An arginine on a loop of the target, a Cupin type-2 domain-containing protein, is the landmark of this site: three acidic side chains of the starting binder gather around it. That binder is a helical miniprotein of 71 residues. Every structure and every change in binding described here is computed, and none has been measured.

The target sequence is: MKRRSFLKSAATAFPLALTPSFAFATTHLSDPVSKEAMIVPAGHDRLDETHPGFGGLEFKVLTRETNGNLFVIEHANAVHGGPPLHLHLEQEEWFYVIEGEFLFQIGDKQVKLGPGESALGPRRVPHAFAVTGRTPGRMIIAFSPAGSMEEFFRGASSPQQSAAYYRKHGMELLGPPLNGT

The starting binder is: DVEAIIASAESMTLEELWELWKKYKRKLAKALASGGSDSEFDDIERILDAAQYYMWKKMQSQDDEEERRRR

The two are predicted to dock like this:
């Protein structure tokens, strides 16, 4: 059967000032930032900005567009190597491989993923990835909740990537990058 | 000379390592586009691995010093 309306289910006995479910439910529900579809063509950044960090990124979903619930990037021309081993204190990080081959470490598991395969790096679980082979890689990376990951990637194009920079953005550096052995 | 670059990476600053990394990422992109030789790819990849490793070491040692001074 179809789900009942929240309002209709809450209004069974006392419709007057004793319908606090309206006020309570309303205060806990978030409206979308916009009702317009937010479309990003292939190869484009959401705002047509350039993000040279990590070899080139395209922002697809911005933090403010989801009230902080989601931030999405595409790692668009990834080549040899990857980030140091790290974790996010509060973000789930989701990876979806579009092209190439990536070696992942998530906790104690190492696995190679190719096109159409995906992985979740849960919060507080160490992870890293590296492009393997000599074919450029491309993948989608999503963060939920976004936290300050958008700001992290805007600043990632400079030597400011210290351990303190990672901690500022809710991350901890834990070990070296994966070798593409 | 690749061996000399790798040997010097341990003593580079974080900013020098970042510039080295960017330089060789560009070289890799060109080699991929033009079909570089296996030895050219091996050399570039070795330099990138060294740069990434020592960037991580520098970040850790700077953090250890900052933590000691804040205490």
């Amino acid at each position: 059967m179809k789900r009942r309306s929240f309002l209709k289910s809450a209004a069974t006995a006392f419709p007057l000032a004793l319908t606090p479910s309206f006020a309570f439910a309303t205060t806990h529900l978030s409206d979308p930032v916009s009702k317009e579809a937010m479309i990003v063509p292939a190869g484009h950044d959401r705002l047509d900005e350039t993000h040279p960090g990590f070899g080139g990124l395209e922002f697809k979903v911005l933090t403010r567009e989801t009230n902080g619930n989601l931030f999405v990037i595409e790692h668009a021309n990834a080549v040899h190597g990857g980030p140091p081993l790290h974790l996010h204190l509060e973000q789930e990080e989701w990876f979806y491989v579009i092209e190439g081959e990536f070696l992942f470490q998530i906790g104690d598991k190492q696995v190679k993923l190719g096109p159409g395969e995906s992985a979740l790096g849960p919060r507080r679980v160490p992870h890293a990835f590296a492009v393997t082979g000599r074919t450029p890689g491309r993948m989608i990376i999503a963060f939920s909740p976004a936290g300050s990951m958008e700001e992290f990637f805007r600043g990632a194009s400079s030597p400011q990537q210290s351990a303190a920079y990672y901690r500022k953005h809710g991350m901890e550096l834990l070990g070296p990058p994966l070798n593409g052995t | 000379d690749v061996e000399a670059i790798i040997a010097s990476a341990e003593s580079m600053t974080l900013e020098e390592l970042w510039e080295l990394w960017k330089k060789y990422k560009r070289k890799l992109a060109k080699a991929l586009a033009s079909g570089g030789s296996d030895s050219e790819f091996d050399d570039i990849e070795r330099i990138l691995d060294a740069a990434q490793y020592y960037m991580w070491k520098k970040m850790q040692s700077q953090d250890d010093e900052e933590e000691r001074r804040r205490r």

The arginine is Arg134, and the binder also covers the target's loops at Phe54, at Val79 and His80, and around Pro159, along with a strand at Leu173 to Pro176. It does so with its second and third helices. Each variant is made from the best design so far, the incumbent, and compared with it.

What happens on changing the binder's Lys25 to Tyr, when this second-helix lysine rests on the target's Val79 and hydrogen-bonds to the backbone of Val79 and His80? Predicted binding is improved, and the variant becomes the incumbent. The tyrosine keeps the contact and the hydrogen bond with Val79 and also lies against the target's Gly55. A ring with a polar tip probably suits these loops because it can cover surface while still bonding to exposed backbone.

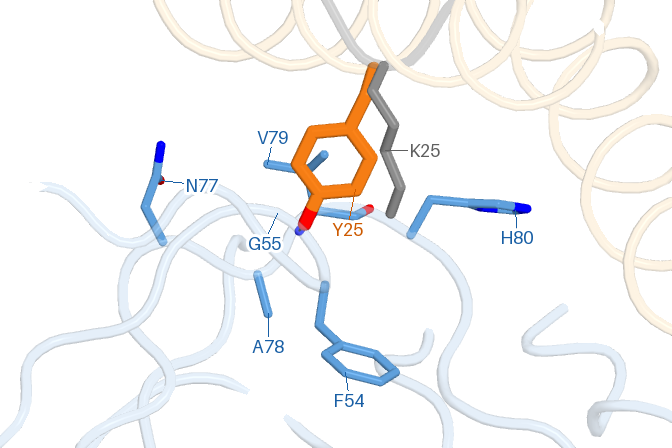
Lys25 to Tyr is shown with the old side chain in gray, the new one in orange, and target residues, including Gly55, Val79 and His80, in blue. Only one of the repeated predictions is pictured each time, with dashes for its possible hydrogen bonds; only those that persist from model to model count as bonds in the text.

How does the binder fare with Leu14 to Asp, Asp42 to Trp and Met59 to Arg together? On the target, Leu14 grazes Gln161, Asp42 forms a salt bridge with Arg134, and Met59 lies against Gln161, Ser162 and Leu173. This variant is a poorer predicted binder. Asp14 has no lasting contact, Trp42 hardly reaches the arginine, and Arg59 leaves Leu173 and bonds to the target's Gln160 backbone. The binder's Asp38 also loses its bridge to Arg134. Lost charge pairing and lost nonpolar contact may both contribute.

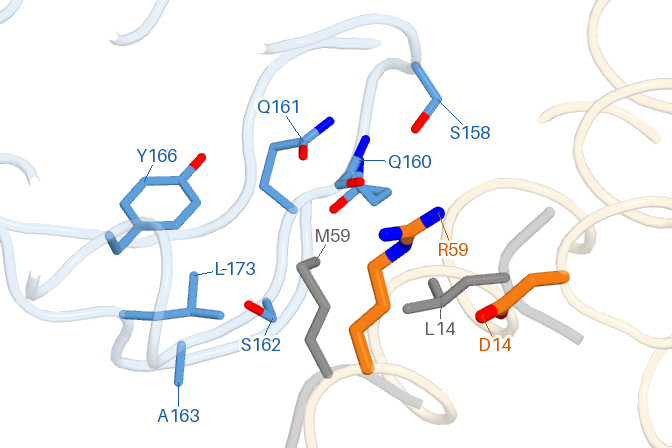
Met59 to Arg and Leu14 to Asp appear with the target's Gln160, Gln161, Ser162 and Leu173.

What about Trp56 to Tyr, in the binder's third helix? The tryptophan covers the target's Pro84, Gly175, Pro176 and Pro177 and hydrogen-bonds to the Gly175 backbone. Predicted binding is essentially unchanged, so the incumbent stays. Tyrosine lacks that bond but sits on the target's Leu173, Gly175 and Pro176. Aromatic rings stack well on prolines, and either ring seems to serve here.

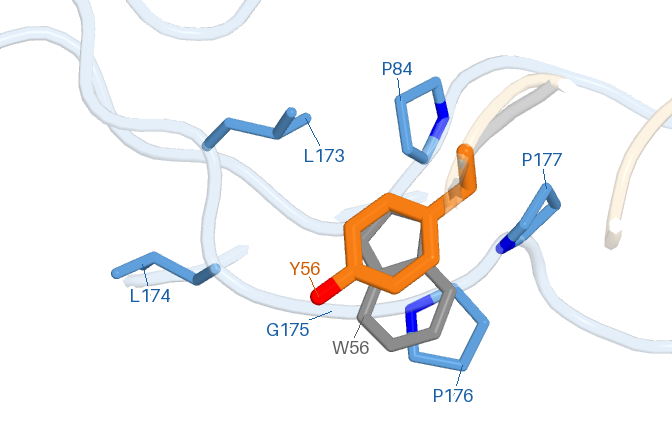
Trp56 to Tyr is drawn beside the target's Pro84 and Leu173 to Pro177.

Suppose the binder takes Glu45 to Gln, Tyr53 to Val and Trp56 to His: what then? Glu45 touches the target's His80 and pairs with Arg134, while both aromatic residues lean on the target's Pro176. By the model, the variant is less likely to bind. It docks differently, with Gln45 and Val53 making no stable contact and His56 meeting the target's Glu172 and the Leu173 backbone. Several anchors go at once, which plausibly frees the binder to move, but no single edit can be blamed.

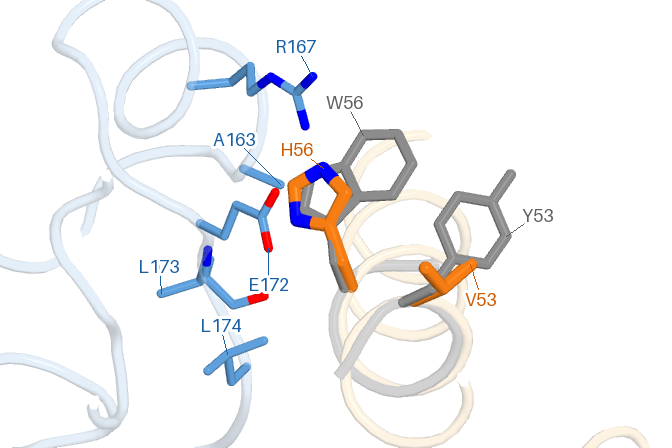
Trp56 to His and Tyr53 to Val are shown near the target's Glu172 and Leu173, with the old binder laid onto the new pose.

Where do Trp21 to Leu, Gln52 to Arg and Met59 to Trp take the binder? Trp21 touches the target's Phe54 and Gly55, Gln52 bonds to its Gly82 backbone, and Met59 rests on its Gln161, Ser162 and Leu173. Predicted binding stays about level, and the edits are not kept. Leu21 falls out of contact, Arg52 adds a bond to the target's Leu178 backbone, and Trp59 adds contact with its Pro84 and a bond to the Gln161 backbone. Gains may offset losses, or each edit may simply matter little.

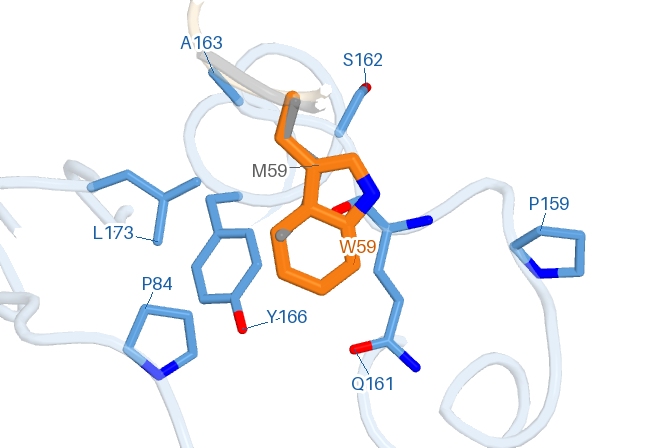
Met59 to Trp is seen among the target's Pro84, Gln161, Ser162 and Leu173.

What follows from the binder's Trp18 to Asn, where the ring rests on the target's Ser157? Predicted binding is reduced. Asparagine only brushes the target's Ser157 and Ser158, and the binder's Tyr53 loses its contact with Pro176 of the target. A short polar side chain is probably unable to cover this loop as a larger, less polar one can.

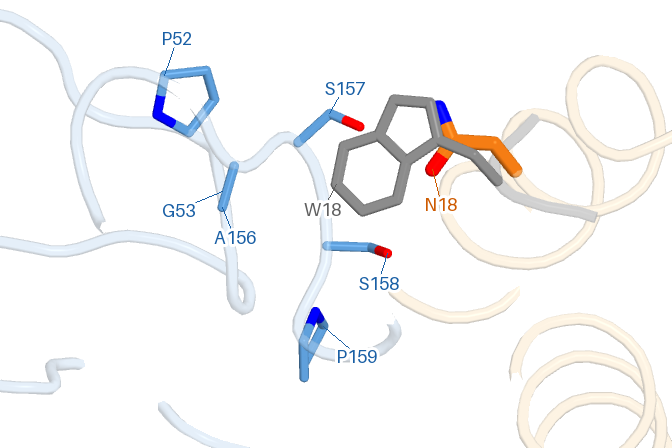
Trp18 to Asn is pictured with the target's Ser157, Ser158 and Pro159.

And the binder's Asp42 to Lys, which reverses a charge paired with the target's Arg134? The variant is about as likely to bind, by the model, and the incumbent remains. The salt bridge is gone, and the lysine scarcely meets the arginine. With the binder's Asp38 and Glu45 still available as partners, this bridge appears to be dispensable.

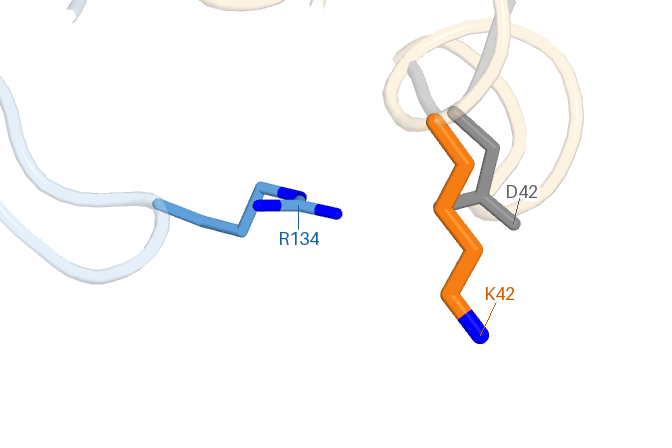
Asp42 to Lys is shown next to the target's Arg134.

What comes of combining Phe41 to Leu, Ala50 to Val and Trp56 to Tyr in the binder? Phe41 lies against the target's Arg134, Ala50 has no regular partner, and Trp56 covers the target's proline patch around Pro176. Predicted binding hardly moves, and nothing is carried forward. Leu41 still touches the arginine, Val50 stays out of the interface, and Tyr56 settles on the strand as before. Leucine seems an adequate nonpolar neighbor for the arginine's long side chain.

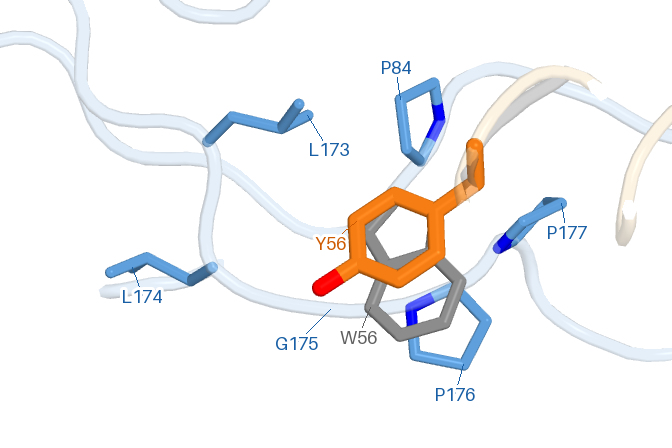
Trp56 to Tyr appears against the target's Leu173, Gly175 and Pro176.

How do Glu45 to Tyr, Tyr53 to Leu and Asp63 to Ala affect the binder? Glu45 meets the target's His80 and Arg134, Tyr53 its Pro176, and Asp63 touches its Ala163 while forming a salt bridge with its Arg167. The result is a poorer predicted binder. Tyr45 turns to the target's Gly133 backbone and Thr181, Leu53 only skims Pro176, and Ala63 keeps just Ala163. Losing salt bridges to two different arginines is a likely cause, though the edits are not separated.

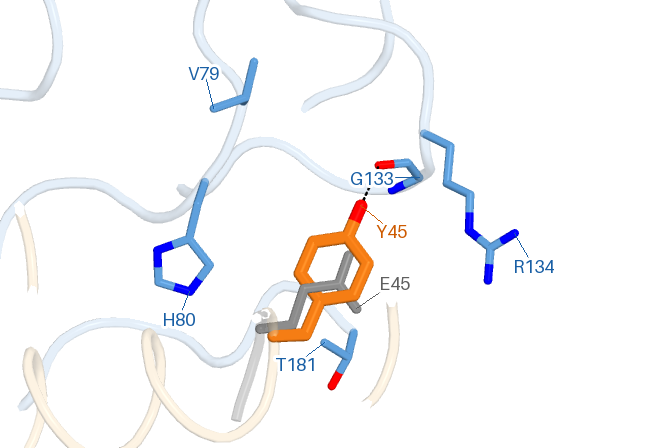
Glu45 to Tyr is drawn with the target's His80, Gly133, Arg134 and Thr181.

What does Arg70 to Asp do, near the binder's C-terminus, where the arginine has no settled contact with the target? It leaves predicted binding much the same, and the incumbent stands. The aspartate finds no partner either, although the binder's Asp63 gains a bond to the target's Ala164 backbone. Position 70 is probably too remote for its charge to count.

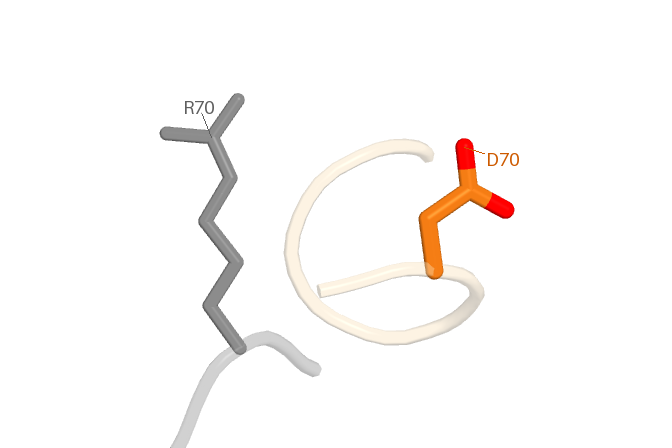
Arg70 to Asp is shown with the old binder laid onto the new pose and no target residue near enough to draw.

What if the binder's Trp21 to Leu comes alone, replacing the ring on the target's Phe54 and Gly55? Predicted binding is effectively unchanged, and the edit is left behind. Leucine makes no lasting contact, and the binder's Tyr25 moves its hydrogen bond from the backbone of the target's Val79 to that of His80. Both variants with Leu21 thus suggest that this tryptophan's contacts add little.

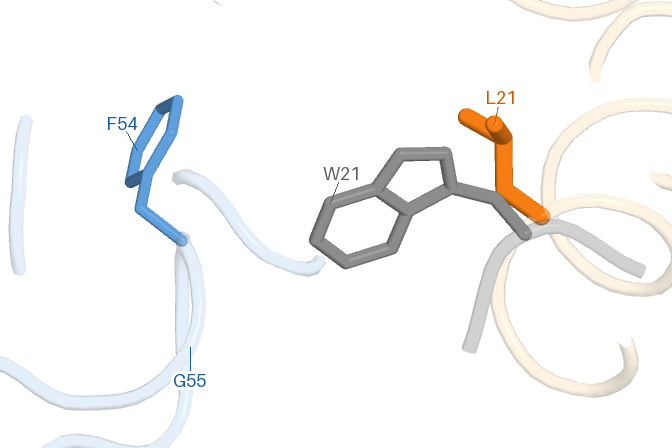
Trp21 to Leu is seen beside the target's Phe54 and Gly55.

What should we expect from the binder's Tyr25 to Phe, given that the tyrosine lies on the target's Gly55 and Val79 and bonds to the Val79 backbone? By the model, this variant is far less likely to bind. Phenylalanine touches the same two residues but has no hydroxyl to make the bond. Lysine offers hydrogen bonding without a ring and phenylalanine a ring without hydrogen bonding, so the site appears to favor both together, with the bond mattering more.

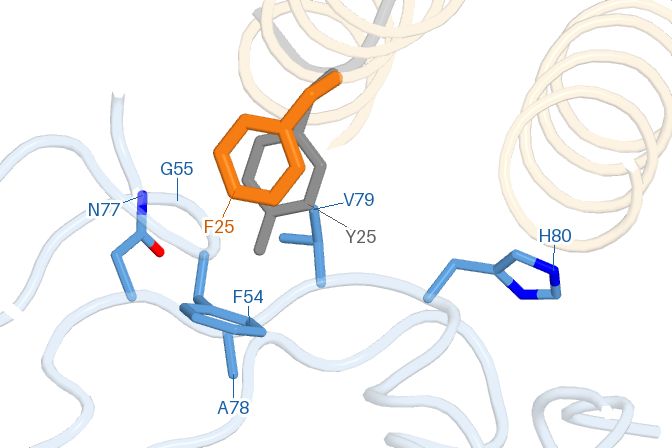
Tyr25 to Phe is pictured among the target's Gly55, Val79 and His80.

How does the binder respond to Leu14 to Met, Trp18 to Met and Trp56 to Tyr? Leu14 grazes the target's Gln161, Trp18 rests on its Ser157, and Trp56 covers its proline patch. This variant is a better predicted binder, and all three edits pass into the new incumbent. Met14 reaches the target's Pro159, Met18 runs along Ser157, Ser158 and Pro159, and Tyr56 covers Leu173 and Gly175 to Pro177. The binder's Met59 also gains a backbone-to-backbone bond with the target's Ala163. Since Tyr56 alone makes little difference, the flexible methionines may help by fitting the loop, but neither is tested separately.

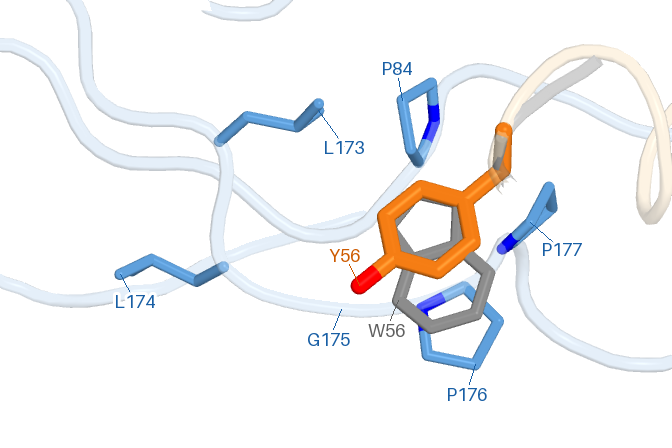
Trp56 to Tyr is shown with the target's Leu173, Gly175, Pro176 and Pro177.

What is the effect of the binder's Asp63 to Phe, where the aspartate touches the target's Ala163 and pairs with Arg167? Predicted binding is sharply reduced. The binder shifts, Phe63 makes only glancing contact with the target's Val79, and the binder's Gln52 loses its bond to the target's Gly82. A bulky neutral ring cannot replace a salt bridge, and the earlier variant with Ala63 also fits the inference that this bridge is valuable.

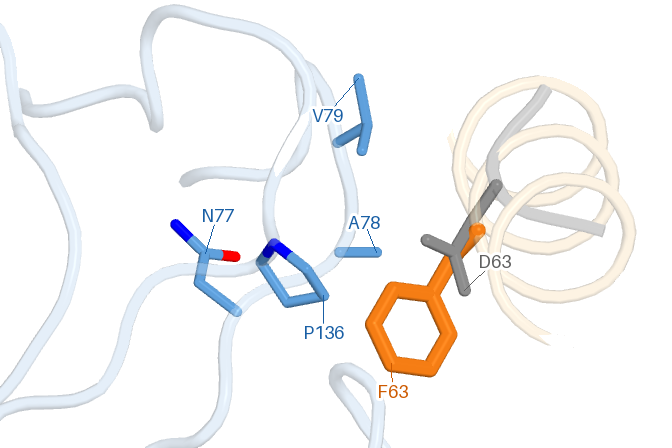
Asp63 to Phe appears near the target's Val79 and Pro136, with the old binder laid onto the new pose.

What do Tyr25 to Lys, Glu45 to Lys and Glu67 to Ala make of the binder? Tyr25 engages the target's Gly55 and Val79, Glu45 its His80 and Arg134, and Glu67 has no stable contact. They give a poorer predicted binder, and the incumbent holds. Lys25 bonds to the Gly55 backbone, Lys45 puts a positive charge beside Arg134, and the binder's Asp42 loses its bridge to that arginine. Repulsion and the loss of the tyrosine probably both contribute.

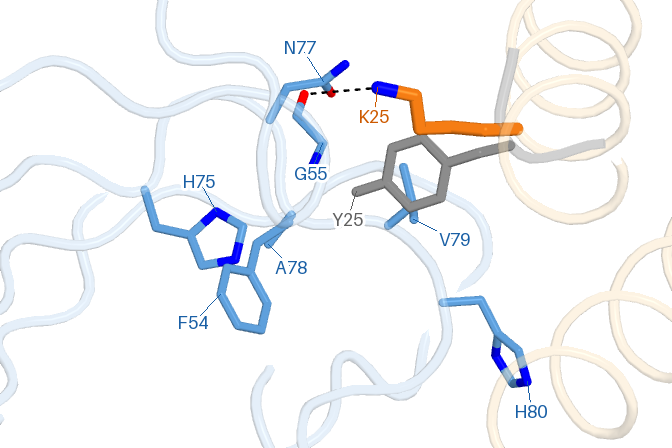
Tyr25 to Lys is drawn with the target's Gly55, Val79 and His80.

The best design overall carries Leu14 to Met, Trp18 to Met, Lys25 to Tyr and Trp56 to Tyr. It is a far better predicted binder than the start, and its interface is modelled with confidence.

Its sequence is: DVEAIIASAESMTMEELMELWKKYYRKLAKALASGGSDSEFDDIERILDAAQYYMYKKMQSQDDEEERRRR

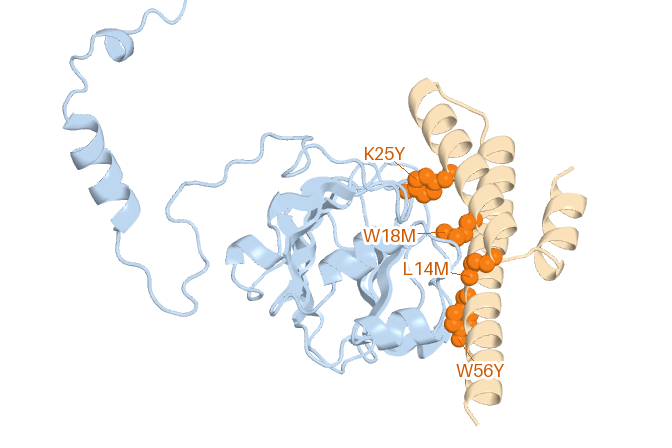
The whole final complex shows the target in pale blue and the binder in pale orange, with side chains that differ from the start as orange spheres.

So what does this target want from a binder? The predictions favor tyrosine at binder position 25, with its ring on the target's Gly55 and Val79 and its hydroxyl bonded to backbone. They favor aspartate at 63 facing the target's Arg167 and, on evidence from combined edits only, glutamate at 45 facing its Arg134. Methionines at 14 and 18 appear to suit the target's Pro159 loop, and either tyrosine or tryptophan at 56 serves on its proline patch. Binder positions 21, 41, 42, 50 and 70 tolerate at least one substitution each. The predictions argue against removing the hydroxyl at 25, placing a short polar residue at 18 or a bulky nonpolar one at 63, and giving up the acid at 45 together with other contacts.